Client: The target is a DUF4440 domain-containing protein from Bacteroidota: MKFLLPFLGLIFYHLTMAQQPTMQVWTTAWHKADAPTFKNVYSKNALIFPPNKPTVQGNENILDFMKGGLGKVDVFFEAENRVISENLAFEHGVFKDVELSTQKVIGEGNYSVTWILENSVWKIQCHTWSMPVKF

The starting nanobody, numbered sequentially along its chain, is: QVQLQESGGGLVQSGGSLRLSCAASRNVLRFFVVGWYRQAPGNQRELVASIGTGGTTYYVDSVKGRFTISRDIAENTVYLQMNSLNPEDTAVYYCKGIDIRVISGGEYWGKGTQVTVSS

Co-folded model of the target and the binder:
């Protein structure tokens, strides 16, 4: 091939599948009870807006807020809509939380997340949820 | 509709072992939180062990180290391995499944299997 350029091998080595901005990243880290990995699902300056509680800012504080459920609460997300555009993404859907020690549903409702692409890794920048579904 | 069916109960001497199975009628267990409950005569049904969709397990103190909950997603079955059985473990054992995909519902019970531990 007279046009076989040396950078063609670089193209193959740089063709990596970017991790997708889905809540499966969140649940994978959560279900493993891997606190460092779970914290880093969120950007360093991320915000969460828990229902009827103050805003929590920063992934260290978000881990502190959520770690009581780590290894104790099973969490599922079902995306109803997802939009991905260059370095921003948005997802919303429904969630369910089950406490393993009681097998009680302790939360369910709607969630919304905004993702940012940070150094080729999608991270949650904003996460909010509500529980308007029956409890 | 999902149906759960327990099996593997029976009579065993103290110190013995049994393995209970909870078979689901559909290949859905990857989405289920599954628990084993037991009910002795005159008592309320109580949770014994549970397994989450990610494989995280919980055990009540009275069975820790003796009982192991596990699952085989391909076989649509959740197991309870019961070792070092004693007469206090005598009960009807039930499995309960929660389909986490279903909002406001998705809870299923098996019909139970008798475990009797003789002294």

Consultant: Every structure and outcome here is a computed prediction rather than a measurement.

Client: What is the expected effect of the binder edit G35->T on binding?

Consultant: It is expected to diminish binding sharply, so the starting design remains the incumbent. G35, in CDR1, just grazes target Q103, and with threonine the nanobody cannot be placed reliably. There may be no room for a branched side chain.

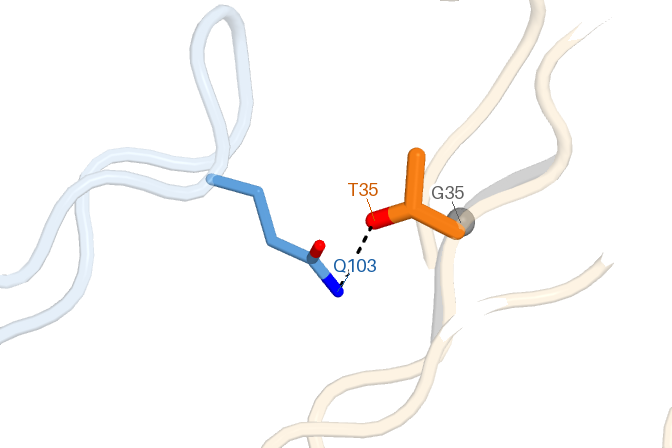
G35->T is shown with the old residue in gray, the new one in orange and target Q103 in blue. These views use one predicted model apiece and draw its polar contacts as dashes; a bond that most other predictions lack is treated as absent in the text.

Client: Would you keep G54->A or drop it?

Consultant: Keep it as the new incumbent; predicted binding improves greatly. In CDR2, glycine only skims target H31 and D74, whereas alanine rests against H31. The added methyl plausibly fills a gap, outweighing binder T56's loss of a hydrogen bond to the H31 backbone and of contact with target G71.

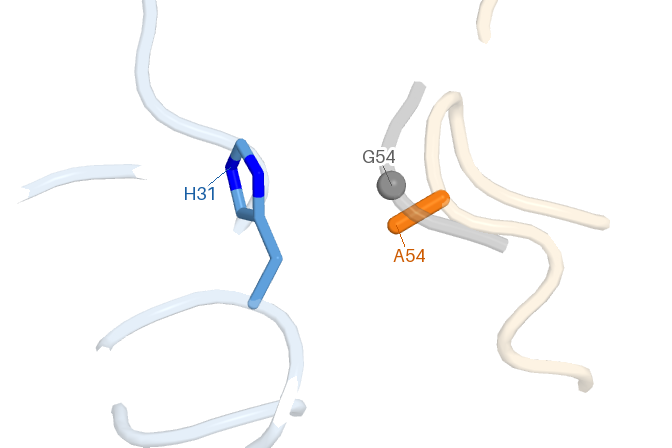
G54->A is shown with target H31.

Client: How does I103->R compare with the incumbent in affinity?

Consultant: It is predicted to outperform the incumbent, and replaces it. At this CDR3 position, both side chains lie against target V94 and E108. Arginine's positive charge may suit the acidic E108, but no salt bridge appears, so the contacts leave the gain unexplained.

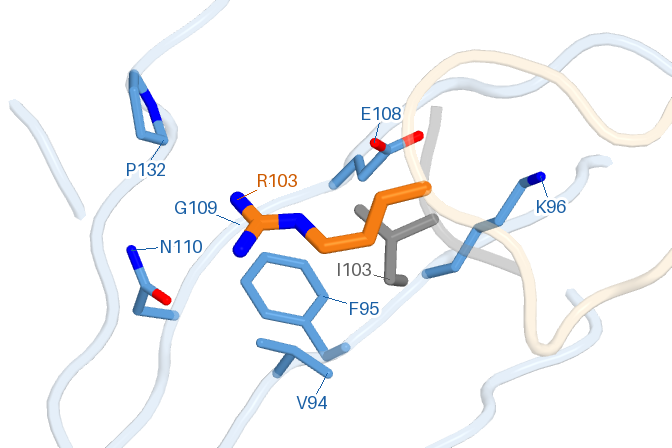
I103->R is shown with target residues including V94, E108 and N110.

Client: What should T56->D do to binding?

Consultant: It is expected to weaken binding greatly, so threonine stays. Both residues contact target L100 from CDR2. Aspartate adds a hydrogen bond to target H31, and binder R103 gains one to target N110, but the new negative charge sits near target D74. That repulsion probably outweighs both bonds.

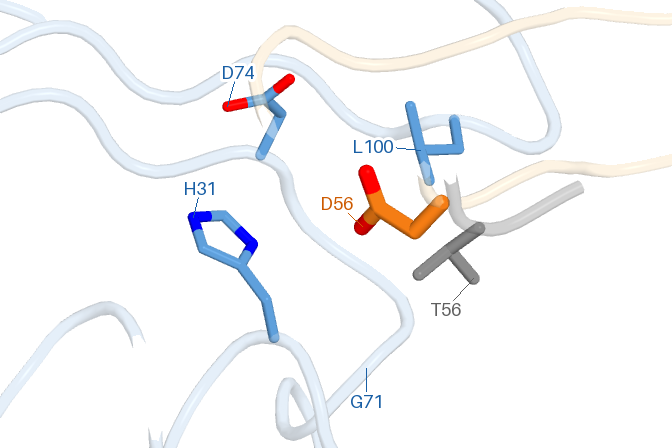
T56->D is shown with target H31, G71, D74 and L100.

Client: Is I100->M one to keep or drop?

Consultant: Keep it; modelled binding improves, making this candidate the incumbent. In CDR3, isoleucine meets target F76, K96 and V98. Methionine retains those and reaches target D74 and D97, suggesting that a longer, flexible chain fits this surface better. Nearby, the backbone hydrogen bonds from binder V33 and K96 to target Q103 give way to one from binder V34. The binder's K96 loses its packing against Q103, while its L47 gains contact with target S101 and Q103.

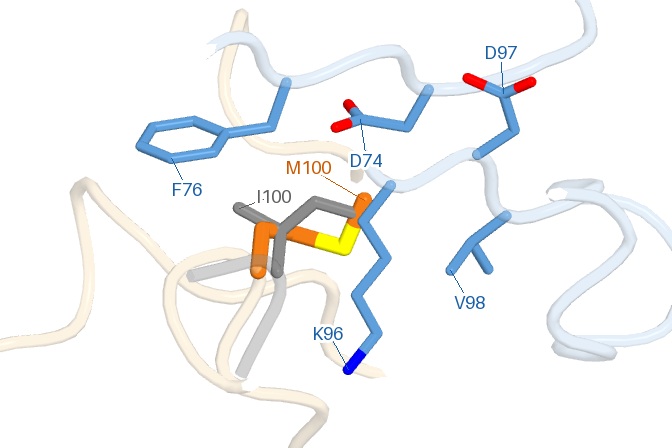
I100->M is shown with target D74, F76, K96, D97 and V98.

Client: How does V33->Y measure up to the incumbent?

Consultant: Its predicted affinity falls far short, so valine stays. V33, in CDR1, nestles against target D74 and V98, while the tyrosine candidate yields no dependable arrangement of the complex. The ring is probably too large for that space.

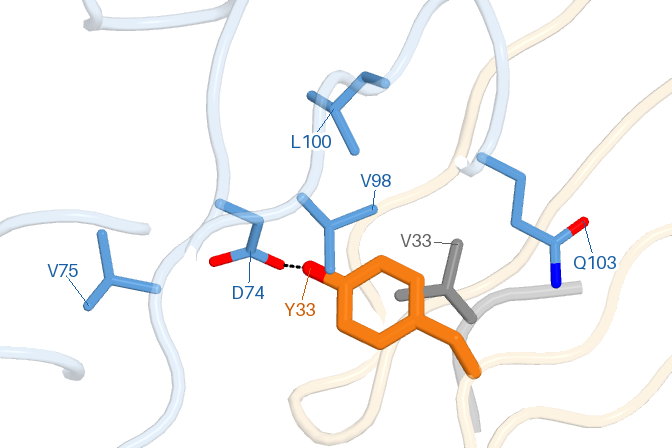
V33->Y is shown with target residues including D74 and V98.

Client: What effect do you expect from T56->L?

Consultant: Essentially none on predicted binding, and the incumbent stands. By now T56 again hydrogen-bonds to the backbone of target H31, besides touching target L100. Leucine exchanges these for contact with target H31 and G71, apparently an even trade.

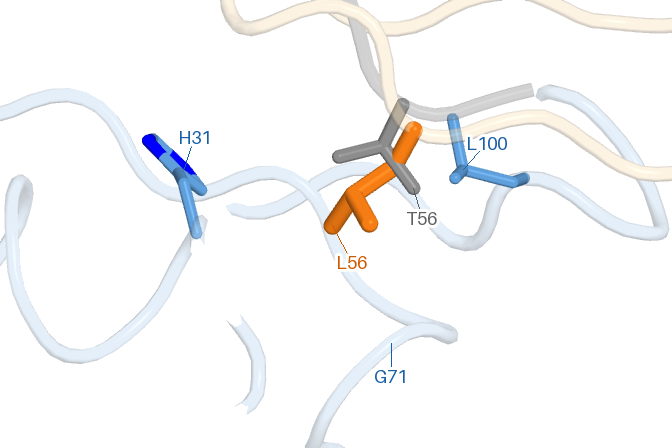
T56->L is shown with target H31, G71 and L100.

Client: Would you keep V34->I?

Consultant: Either way; computed binding hardly shifts, so valine remains. This CDR1 residue hydrogen-bonds to target Q103 through its backbone, which isoleucine also does. A new bond from binder S50 to Q103 brings no evident benefit.

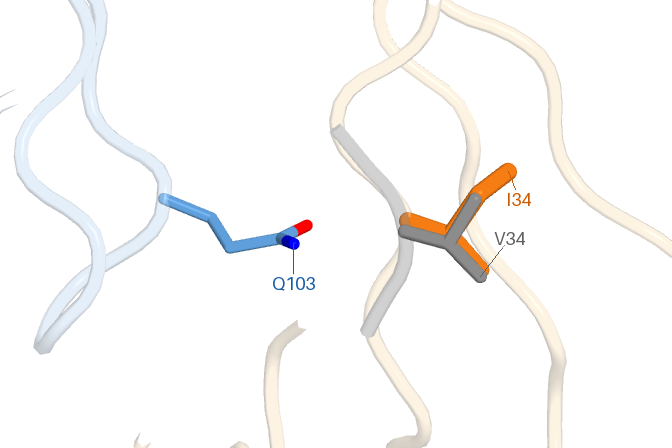
V34->I is shown with target Q103.

Client: And how does V34->A compare with the incumbent?

Consultant: It matches it closely in predicted affinity and is not carried forward. The backbone bond to target Q103 survives, and binder S50 again gains a bond to it. With both a larger and a smaller side chain tolerated, the backbone seems to be what counts here.

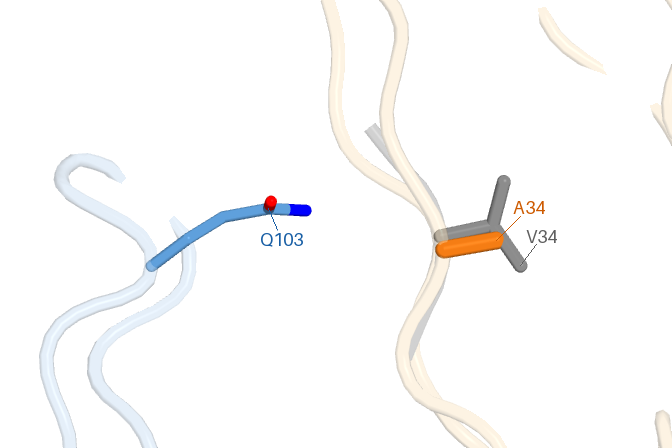
V34->A is shown with target Q103.

Client: What is G52->Y expected to do?

Consultant: It is expected to reduce binding severely, so glycine stays. G52, in CDR2, brushes target D74 and L100. Tyrosine presses against target D74, V98 and L100 and hydrogen-bonds to the backbones of target E99 and L100. However, binder V33, S50 and T53 lose their packing against target V98, L100 and D74, respectively. The ring seems to make its contacts by displacing its neighbours.

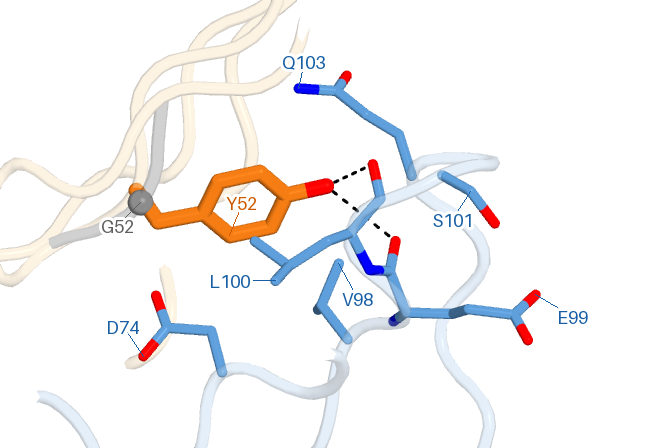
G52->Y is shown with target residues including D74, V98, E99 and L100.

Client: Keep or drop R103->L?

Consultant: Either would do; predicted binding holds steady, and arginine stays. In the incumbent, R103 leans on target V94 alone, while leucine reaches target E108 too. Since an uncharged residue does as well, charge alone is unlikely to explain arginine's earlier advantage over isoleucine.

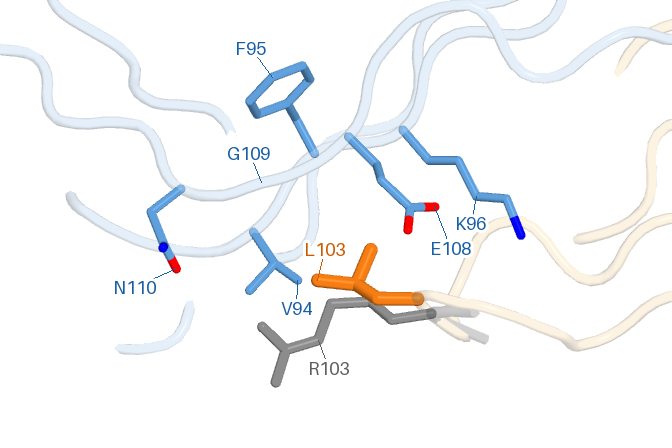
R103->L is shown with target residues including V94 and E108.

Client: Where does S104->R stand against the incumbent?

Consultant: About level in modelled affinity, so serine remains. S104, in CDR3, hydrogen-bonds to target E108 through both backbone and side chain. Arginine keeps only the backbone bond but adds contact with target V133, which may compensate.

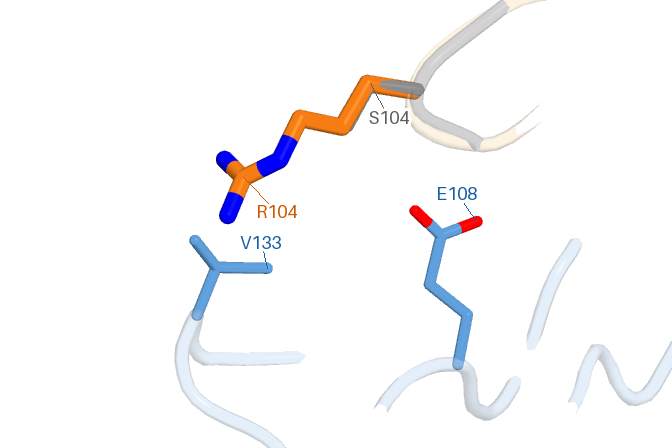
S104->R is shown with target E108 and V133.

Client: How should G35->L affect binding?

Consultant: It is expected to diminish binding greatly, and is dropped. Leucine makes fuller contact with target Q103 than glycine does, and binder R103 gains a hydrogen bond to target N110. Yet binder V34 loses its backbone bond to Q103, and framework L47 parts from target S101 and T102. Together with the threonine result, this suggests that bulk here crowds the interface.

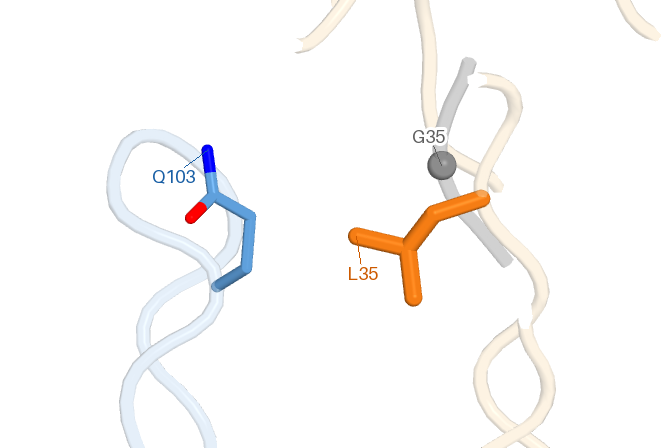
G35->L is shown with target Q103.

Client: Would you keep or drop R101->T?

Consultant: Drop it; predicted binding suffers badly. R101, in CDR3, lies against target F76, and with threonine no trustworthy placement emerges. Arginine's long chain and flat charged tip suit an aromatic ring, and threonine is probably too short to substitute.

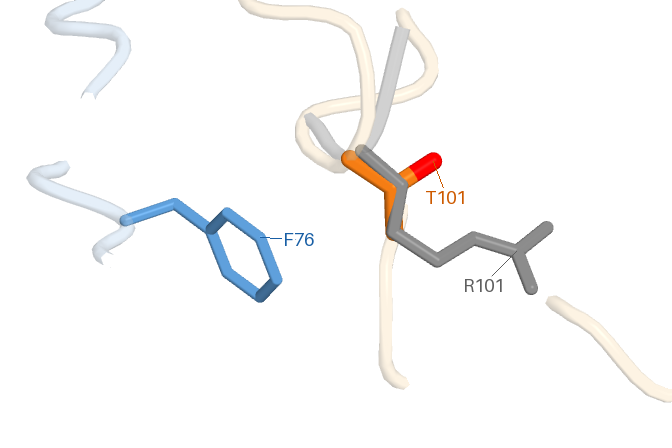
R101->T is shown with target F76, with the candidate laid onto the earlier design's pose.

Client: How does Y58->F compare with the incumbent?

Consultant: The two are closely matched in predicted affinity, so tyrosine stays. Either ring, in CDR2, sits against target L100 and S101, which suggests that the hydroxyl contributes little.

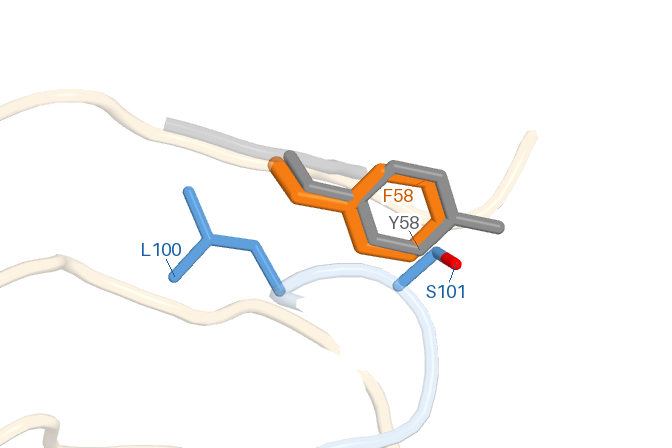
Y58->F is shown with target L100 and S101.

Client: What is the expected effect of S104->G?

Consultant: Much weaker predicted binding, so the incumbent holds. The hydrogen bonds to target E108 vanish and the nanobody docks differently, leaving glycine in faint contact with target G68, G69 and K72. Arginine is tolerated without serine's hydroxyl, so the likelier cause is that glycine's flexibility unsettles the loop.

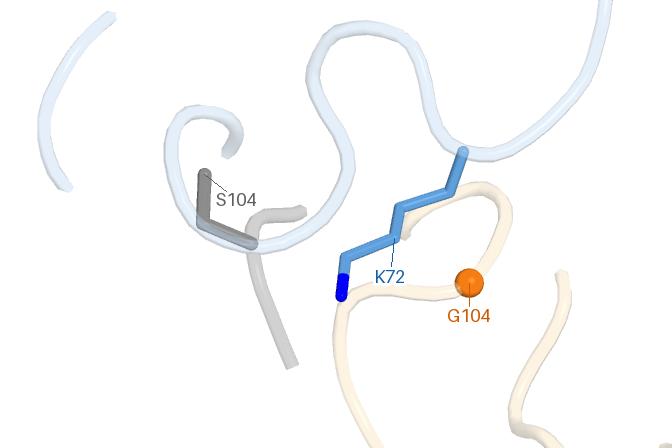
S104->G is shown with target K72, with the old binder laid onto the new pose.

Client: Which design is best overall?

Consultant: The one carrying G54->A + I103->R + I100->M. It is predicted to bind far better than the start, with a confidently modelled interface: QVQLQESGGGLVQSGGSLRLSCAASRNVLRFFVVGWYRQAPGNQRELVASIGTAGTTYYVDSVKGRFTISRDIAENTVYLQMNSLNPEDTAVYYCKGIDMRVRSGGEYWGKGTQVTVSS

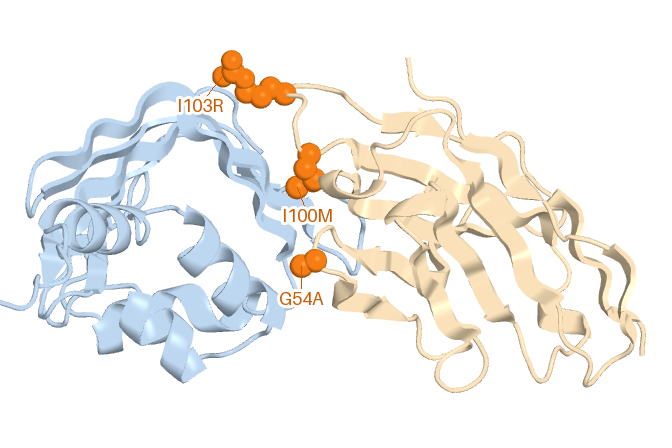
The final complex is shown with the target pale blue, the binder pale orange and the side chains that differ from the start as orange spheres.

Client: What does this target want from a binder?

Consultant: The predictions favor modest gains in packing that preserve backbone hydrogen bonds. Those bonds run from binder D99, V102 and G105 to target K96, from binder S104 to target E108, from binder T53 to target D74 and from binder V34 to target Q103.

For side chains, they favor alanine at binder position 54 against target H31, methionine at 100 across target F76 and V98, arginine at 101 against F76, and compact valine at 33. Arginine or leucine serves at 103, tyrosine or phenylalanine at 58, and threonine or leucine at 56, while 34 tolerates modest changes in size.

They argue against bulk at binder positions 33, 35 and 52, negative charge at 56 near target D74, a short threonine at 101, and glycine at 104.